# Refining an antibody against a phosphotransferase IIB subunit

The antibody Fv in this tutorial covers a patch of exposed leucines and methionines, bordered by charged and polar side chains, on the lactose/cellobiose-specific IIB subunit of a Bacillota phosphotransferase system. All structures and binding effects described here are computed, not measured.

Target sequence: MAKRVLVLCGNGVATSTVACKKIQDYMAGAHVRCEVIQAKIGELASYADKVDVIVLMAMGAALPEIANKPLLIKGLPFLTGMGLPETLEQIKQHIQKN

Starting antibody: VH: QVQLVQSGAEVKKPGSSVKVSCKASGYTFSNDYTSWVRQAPGQGLEWIGGIASKYGSTNYNAKFQGRVTITVDKSTTTAYMELSSLRSEDTAVYFCAREDVDDVEDDTIVWGQGTTVTVSS VL: DIQMTQSPSSLSASVGDRVTITCKASQSIGKLVAWYQQKPGKAPKFLIYAAELRFSGVPDRFSGSGSGTDFTLTISSLQPEDFATYFCQQTNSQPLTFGQGTKLEIK

Predicted starting complex, target first:
């Protein structure tokens, strides 16, 4: 069963597309199957109970309560590079644990 | 607000080791990432590596692989960077920076004041 | 490793001037550039990430632009407190690498 990572767009599609690619490349290199979905904050309700991880690329967004309690990941490391390998490893470990 | 206080200046001989500390005070990050960079006299910055406190996982610049160890002590909110087999080229100001990974609404990255390490014969 | 080359290496300007600092990456990095300010004897301070987004608390006179290999940092109206050295950093791949810096002196 493939695990799903939702990347929520904030400031422009290009930065979220880069985050998606980095996640896909990292998981492919580690031979971990996952589906990476790119969506806007307004689409969260459509995905919230269907994903295992949410990567938030928008600062200051208020997220509704999520019944399935996916792992919430701060997207800033994808933009600054600080903490990026560790962020990717955290996502991988979560996907593999469940 | 979180403040980072680094350990004092060090003078070291070639071949020895140095361990620089970076203590957080104020608020405690629940899950944070600490980076280490250095700045040689009159030069730009150089990234050394970092550590995620939650898992203890580290990432090092390959230039320093084998000579650097980055650790964290969560009970004291202190990160450490130890550099071994020191050379004169390692003379620099060493900075730590910390980011709270769990606060998804915050883009604050906090820096320490720097620690001068001088390596000379 | 990705090299970041800044220009100019130094410049002098007056309060109120518009100044521009450029940075060139040795390969395409999309928008994955950060900019820092560093004052003498102090730690660096993040200004810009993702080429164009300001960190919280950074005055709006600081702006960034660019994509691919060519990036700029602009200070639209120079203030006395902006006297500092400025660095770009690629955030595309490990190891993270920095430009050599641009020293901004106020006349």
């Amino acid at each position: 069963m493939a695990k799903r990572v939702l990347v929520l767009c904030g400031n422009g599609v290009a930065t979220s597309t880069v985050a998606c690619k980095k996640i896909q490349d990292y998981m492919a290199g580690a031979h971990v199957r996952c589906e990476v979905i790119q969506a806007k904050i307004g689409e969260l309700a459509s995905y919230a109970d269907k994903v295992d991880v949410i990567v938030l690329m928008a600062m200051g967004a208020a997220l509704p309560e999520i019944a399935n309690k996916p792992l919430l990941i701060k997207g800033l490391p994808f933009l600054t590079g600080m903490g990026l390998p560790e962020t990717l490893e955290q996502i991988k470990q979560h996907i593999q644990k469940n | 607000q979180v403040q980072l206080v680094q350990s004092g200046a060090e003078v070291k001989k070639p071949g020895s080791s140095v361990k620089v500390s970076c203590k957080a005070s104020g608020y405690t990050f629940s899950n944070d990432y600490t980076s280490w960079v250095r700045q040689a006299p009159g030069q730009g910055l150089e990234w050394i590596g970092g550590i995620a406190s939650k898992y203890g996982s580290t990432n090092y610049n390959a230039k320093f692989q084998g000579r650097v160890t980055i650790t964290v002590d969560k009970s004291t909110t202190t990160a450490y960077m130890e550099l071994s087999s020191l050379r004169s080229e390692d003379t620099a100001v060493y900075f730590c920076a910390r980011e709270d990974v769990d606060d998804v609404e915050d883009d604050t990255i906090v820096w320490g004041q720097g620690t001068t390490v001088t390596v000379s014969s | 490793d990705i090299q970041m080359t800044q220009s100019p290496s130094s410049l002098s300007a007056s309060v109120g001037d518009r100044v521009t600092i450029t940075c060139k990456a040795s390969q395409s990095i999309g928008k994955l550039v950060a900019w820092y300010q560093q004052k003498p004897g102090k730690a660096p301070k993040f200004l810009i990430y993702a080429a164009e987004l300001r960190f919280s608390g950074v005055p709006d006179r600081f702006s960034g632009s660019g994509s691919g290999t060519d990036f700029t940092l602009t200070i639209s109206s120079l203030q006395p407190e902006d006297f500092a050295t400025y660095f770009c950093q690629q955030t595309n791949s490990q190891p993270l690498t920095f430009g050599q810096g641009t020293k901004l002196e106020i006349k």

Residues are numbered sequentially along each chain, not by an antibody convention. At the start, heavy-chain CDR-H3 lies along the target strand from Leu72 to Lys74, while CDR-H1 and CDR-H2 face the helix around Glu86. The light chain covers much of target Leu76 to Met82 and reaches Val18 and Lys22.

Each trial is compared with the working design, the best so far, and its edits carry forward only if they improve on it.

## Trial 1: Heavy-chain Asp100→Gln + light-chain Leu32→Tyr

Asp100 hydrogen-bonds through its backbone to target Lys74, and Leu32 rests against target Val18. Predicted binding is far weaker after the edits, and no reliable arrangement of the complex emerges. Tyrosine may be too large for the space beside Val18, but neither edit can be blamed individually.

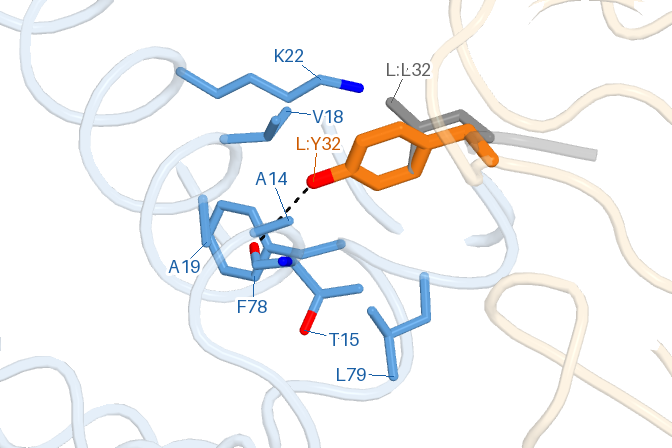
Light-chain Leu32→Tyr near target Val18, Lys22 and Leu79, with the old side chain gray, the new one orange and target residues blue. The close-ups each come from a single predicted structure, whose polar contacts are dashed; the discussion ignores those that don't recur across predictions.

## Trial 2: Heavy-chain Tyr33→His + Ser57→Gly

Tyr33 in CDR-H1 lies against target Gly83 and Glu86, while Ser57 in CDR-H2 only grazes Glu86. Predicted affinity is about the same. His33 contacts target Glu86 and Thr87 and hydrogen-bonds to Thr87 and Gln90; Gly57 stays peripheral. New hydrogen bonds replace bonds to water, which may explain the lack of gain.

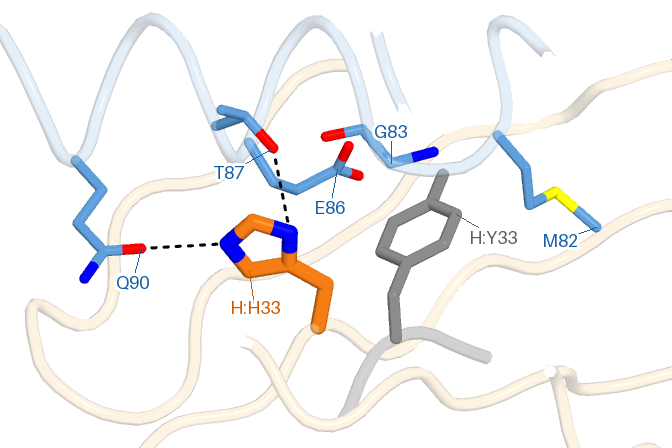
Heavy-chain Tyr33→His beside target Gly83, Glu86, Thr87 and Gln90.

## Trial 3: Heavy-chain Tyr55→Ser + light-chain Gln89→His

Tyr55 leans on target Gln90, and Gln89 just reaches target Thr80. By the score, this variant is level with the working design. Ser55 has no lasting contact, and His89 remains marginal. The tyrosine ring therefore seems to contribute little.

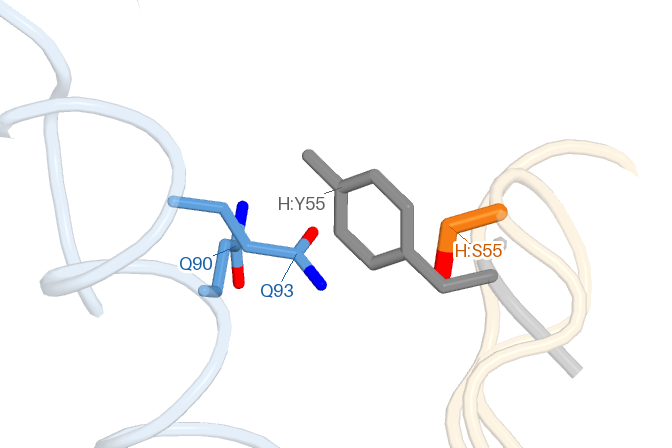
Heavy-chain Tyr55→Ser near target Gln90 and Gln93.

## Trial 4: Heavy-chain Tyr33→Ala + Ser57→Thr

Tyr33 covers target Gly83 and Glu86, with Ser57 at the fringe of Glu86. Predicted binding hardly changes. Ala33 still meets Glu86, and Thr57 reaches target Glu89. Heavy-chain Asn31 gains a hydrogen bond to target Gln90, while heavy-chain Glu99 and Asp103 lose their bonds to Lys74. The gains and losses may cancel.

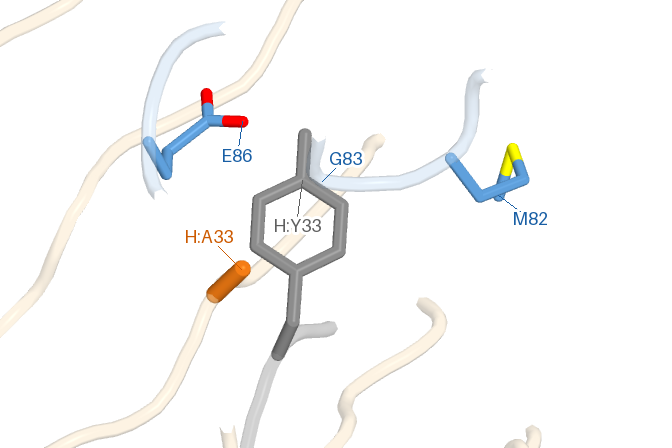
Heavy-chain Tyr33→Ala beside target Met82, Gly83 and Glu86.

## Trial 5: Heavy-chain Val101→Glu + Asp103→Glu

In CDR-H3, Val101 brushes target Lys74, and the Asp103 backbone hydrogen-bonds to it. The variant is expected to be a weaker binder. Glu101 lies against Lys74, but that backbone bond disappears, as do the salt bridge from heavy-chain Glu99 and the contact between heavy-chain Val104 and target Leu72. Adding charge to an already acidic loop may distort it, even with a lysine nearby.

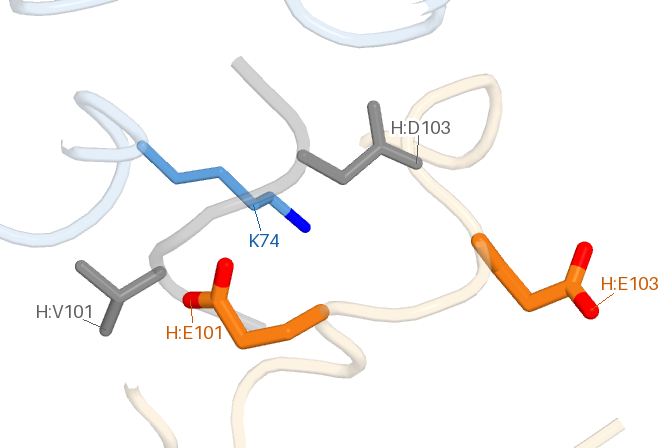
Heavy-chain Val101→Glu + Asp103→Glu around target Lys74, with the old binder overlaid on the new pose.

## Trial 6: Light-chain Gln94→Met + Leu96→Val

In CDR-L3, Gln94 skims target Gly81 and Pro85, while Leu96 sits on Gly81 and Met82. Predicted affinity is lower. Met94 settles against Pro85, but the shorter Val96 reaches only Gly81. The heavy chain gains contacts with target Pro77, Met82 and Gly83 and loses its salt bridge to Lys74. These mixed changes offer no clear explanation.

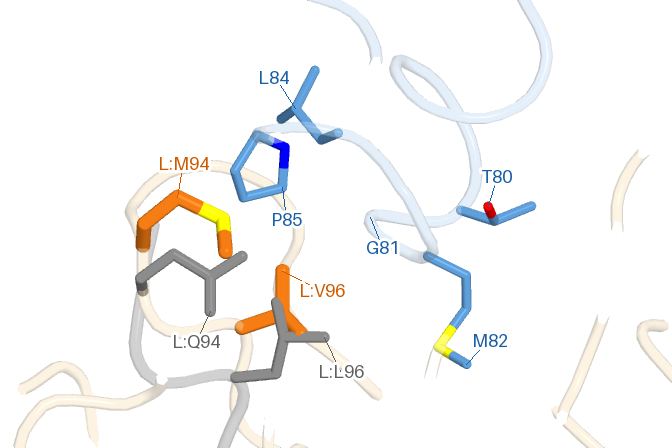
Light-chain Gln94→Met + Leu96→Val near target Gly81, Met82 and Pro85.

## Trial 7: Heavy-chain Val101→Trp + light-chain Thr91→Leu

Val101 has only a glancing contact with target Lys74. Thr91 nestles against target Leu79 and Thr80 and hydrogen-bonds to the Leu79 backbone. This pair is far inferior by the score, leaving no dependable pose to inspect. Leucine lacks threonine's hydroxyl and tryptophan adds considerable bulk, so either could be responsible.

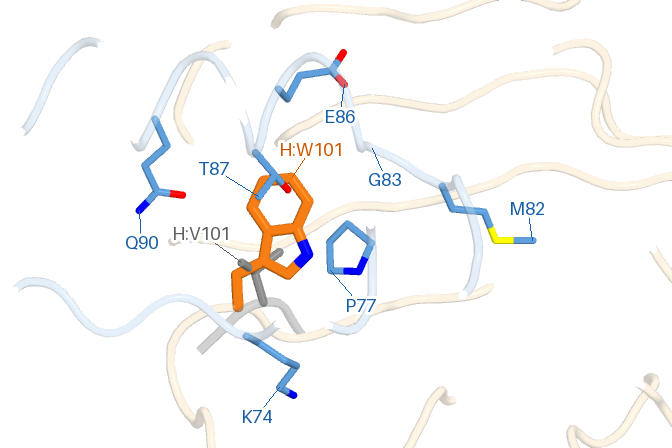
Heavy-chain Val101→Trp near target Lys74, Pro77, Met82 and Glu86.

## Trial 8: Light-chain Leu53→Met + Thr91→Leu

Leu53 in CDR-L2 scarcely meets target Asn11, whereas Thr91 bonds to the target backbone at Leu79. Predicted binding is much weaker, and the antibody again cannot be placed with confidence. Thr91→Leu is common to this trial and the previous one, suggesting that the small, hydrogen-bonding threonine matters, although that edit is not tested alone.

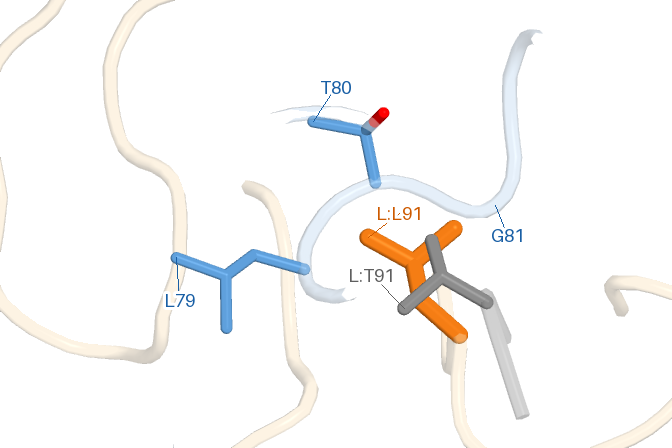
Light-chain Thr91→Leu beside target Leu79, Thr80 and Gly81.

## Trial 9: Heavy-chain Val101→Leu + Glu105→Tyr

Val101 grazes target Lys74, and Glu105 hovers over the target loop from Met59 to Ala62. The result is expected to be a far stronger binder, so both edits enter the working design.

Tyr105 fits against target Leu56 and Ala61 and forms a backbone-to-backbone hydrogen bond with Gly60. Leu101 meets target Glu86. This largely nonpolar loop region probably suits a ring better than a carboxylate, which is costly to remove from water, though Leu101 may share the credit.

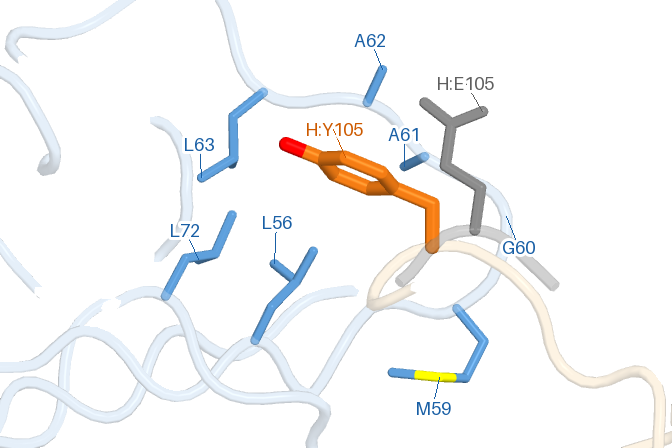
Heavy-chain Glu105→Tyr near target Leu56 and the Met59 to Leu63 loop.

## Trial 10: Heavy-chain Lys54→Arg + Val104→Met

Lys54 lightly touches target Glu86 and Gln90, while Val104 lies across Leu72, Ile73 and Lys74. There is little change in predicted affinity. Arg54 remains peripheral, and Met104 keeps the strand contacts while adding a backbone bond to target Gly60. That gain may be offset as heavy-chain Glu99 loses its salt bridge and heavy-chain Tyr105 leaves target Leu56.

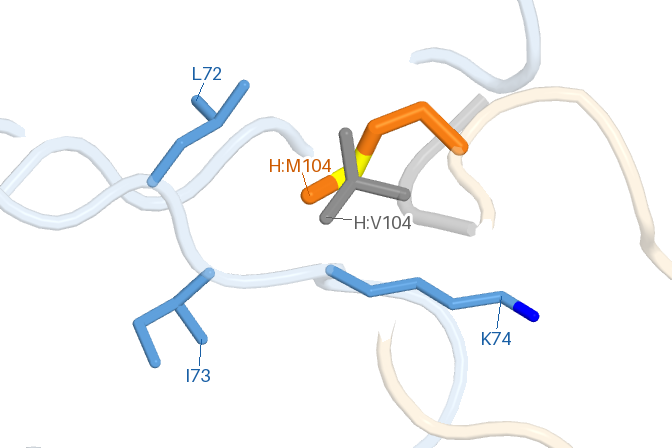
Heavy-chain Val104→Met beside target Leu72, Ile73 and Lys74.

## Trial 11: Heavy-chain Ala52→Phe + Asp103→Leu

Ala52 abuts target Glu86, and the Asp103 backbone bonds to target Lys74. The variant is inferior by the score. Leu103 preserves the backbone bond, and Phe52 touches Glu86 and Gln90. However, heavy-chain Asn31 loses its bond to target Gln90, and heavy-chain Val104 and Ile109 part from Ile73 and Met82, respectively. The larger ring may be nudging the heavy chain out of position.

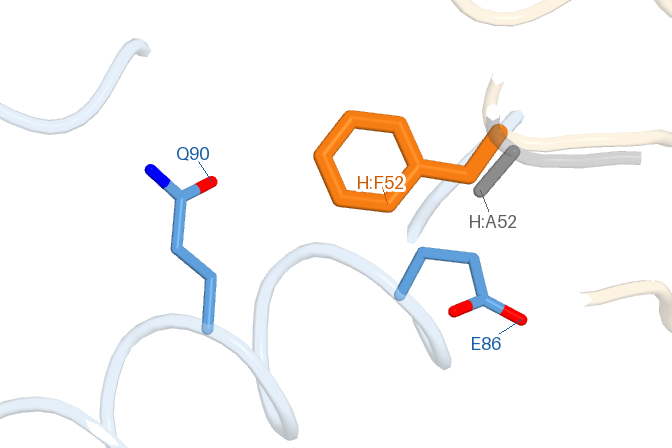
Heavy-chain Ala52→Phe near target Glu86 and Gln90.

## Trial 12: Heavy-chain Ile109→Leu + light-chain Phe55→Trp

Ile109 contacts target Met82, and Phe55 covers target Leu76. Predicted binding weakens. Trp55 still covers Leu76, but Leu109 has no stable partner, and heavy-chain Tyr105 loses its hold on target Leu56 and Gly60. Both edits preserve hydrophobic character, so side-chain shape probably matters here.

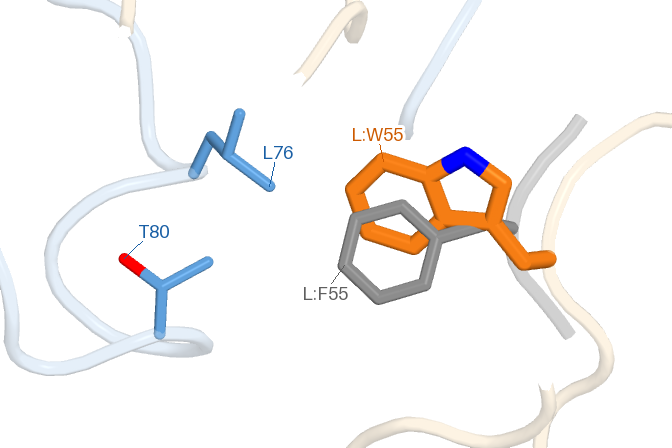
Light-chain Phe55→Trp beside target Leu76 and Thr80.

## Trial 13: Heavy-chain Ala52→Ile + Tyr55→Leu

In the working design, both CDR-H2 residues rest on target Glu86. Predicted affinity is far lower with the replacements. Ile52 stays on Glu86, while Leu55 meets target Gln90 and Gln93. As in trial 11, heavy-chain Asn31 and Ile109 lose their contacts with Gln90 and Met82. The repetition suggests that position 52 has little spare room, though Leu55 may add to the cost.

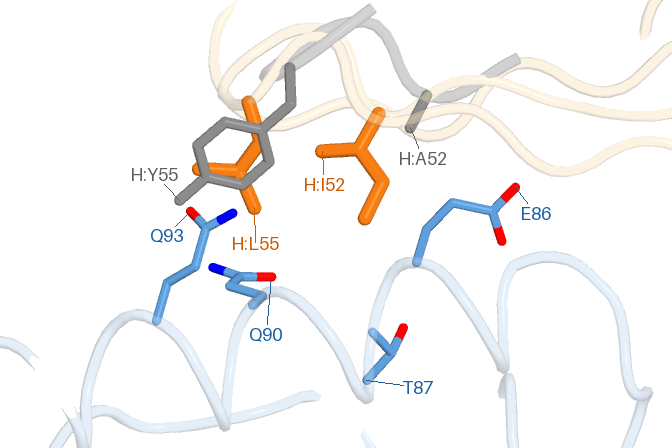
Heavy-chain Ala52→Ile + Tyr55→Leu near target Glu86, Gln90 and Gln93.

## Trial 14: Heavy-chain Glu99→Leu + light-chain Lys31→Ile

Glu99 lies against target Lys74 and forms a salt bridge with it. Lys31 in CDR-L1 has no persistent target contact. This variant is superior by the score and becomes the working design.

Leu99 touches both Lys74 and Met82, while Ile31 engages target Ala14, Thr15 and Val18. Added nonpolar contact at either or both sites plausibly outweighs the salt bridge, which also disappears without a net penalty in trials 4 and 10.

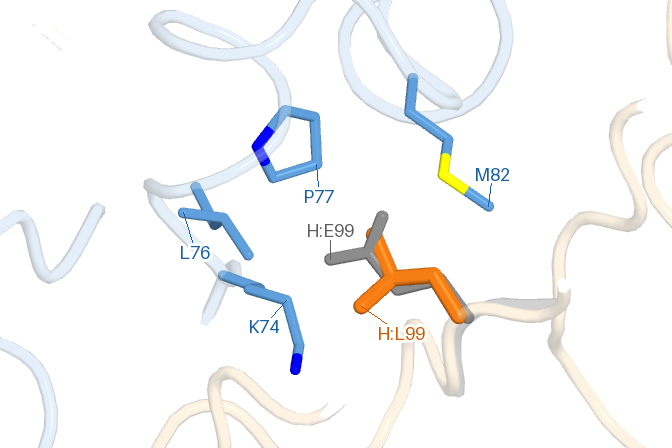
Heavy-chain Glu99→Leu among target Lys74, Leu76, Pro77 and Met82.

## Trial 15: Light-chain Leu32→Arg + Tyr49→Phe

Leu32 contacts target Val18 and Leu79, and the framework residue Tyr49 spans Leu76 and Leu79. A weaker binder is expected. Phe49 retains its contacts and adds target Met59, but Arg32 gives up leucine's packing and brings a positive charge close to target Lys22. Repulsion and lost packing are the likely costs, despite a new salt bridge from heavy-chain Asp107 to target Lys74.

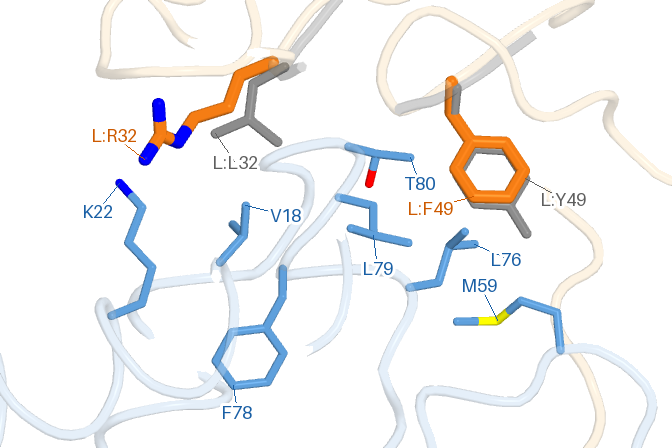
Light-chain Leu32→Arg + Tyr49→Phe near target Val18, Lys22, Leu76 and Leu79.

## Trial 16: Heavy-chain Ala97→Val + Tyr105→Ile

Ala97 only brushes target Met82. Tyr105 now covers target Leu56, Ala61 and Ala62 and bonds to the backbones of Gly60 and Leu63. Predicted binding is essentially unchanged, so the working design stays. Val97 contacts Met82, while Ile105 meets Leu56, Gly60 and Leu63 and keeps the Gly60 bond. An aromatic ring may thus be unnecessary, unless Val97 masks a loss.

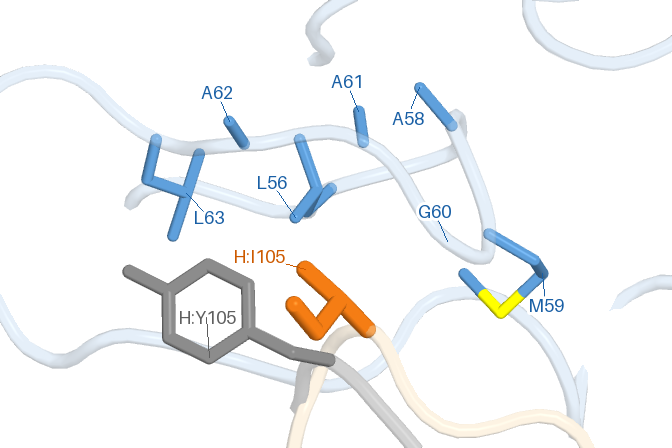
Heavy-chain Tyr105→Ile near target Leu56, Gly60 and Leu63.

## The resulting design

The best design comes from trial 14. It carries heavy-chain Glu99→Leu + Val101→Leu + Glu105→Tyr and light-chain Lys31→Ile, and its predicted binding is far stronger than that of the starting antibody.

Final antibody: VH: QVQLVQSGAEVKKPGSSVKVSCKASGYTFSNDYTSWVRQAPGQGLEWIGGIASKYGSTNYNAKFQGRVTITVDKSTTTAYMELSSLRSEDTAVYFCARLDLDDVYDDTIVWGQGTTVTVSS VL: DIQMTQSPSSLSASVGDRVTITCKASQSIGILVAWYQQKPGKAPKFLIYAAELRFSGVPDRFSGSGSGTDFTLTISSLQPEDFATYFCQQTNSQPLTFGQGTKLEIK

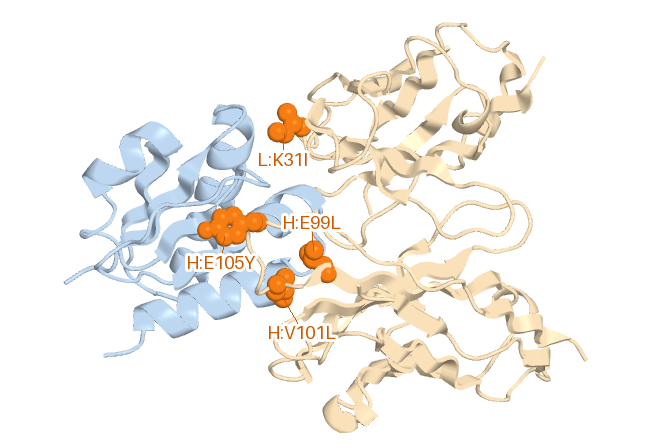
The final complex, with the target pale blue, the binder pale orange and side chains that differ from the start as orange spheres.

## What this target wants from a binder

The predictions favor nonpolar side chains around a set of backbone hydrogen bonds. Because the edits come in pairs, preferences at single positions remain inferences.

In the heavy chain, the backbones of Asp100, Asp103 and Asp106 hold target Lys74, while valine or methionine at 104 covers its strand. Leucines at 99 and 101 are favored, as are Ile109 against target Met82 and tyrosine or isoleucine at 105 beside target Leu56. Heavy-chain positions 33, 54 and 57 appear more tolerant.

In the light chain, the predictions favor aliphatic residues at 31 and 32 near target Val18, the existing aromatics at 49 and 55 over Leu76, and Leu96 against Gly81. Position 91 appears to need a small hydrogen-bond donor, such as threonine, for the target's Leu79 backbone.

The predictions argue against bulk at heavy-chain 52, extra negative charge at heavy-chain 101, arginine or tyrosine at light-chain 32, and leucine at light-chain 91.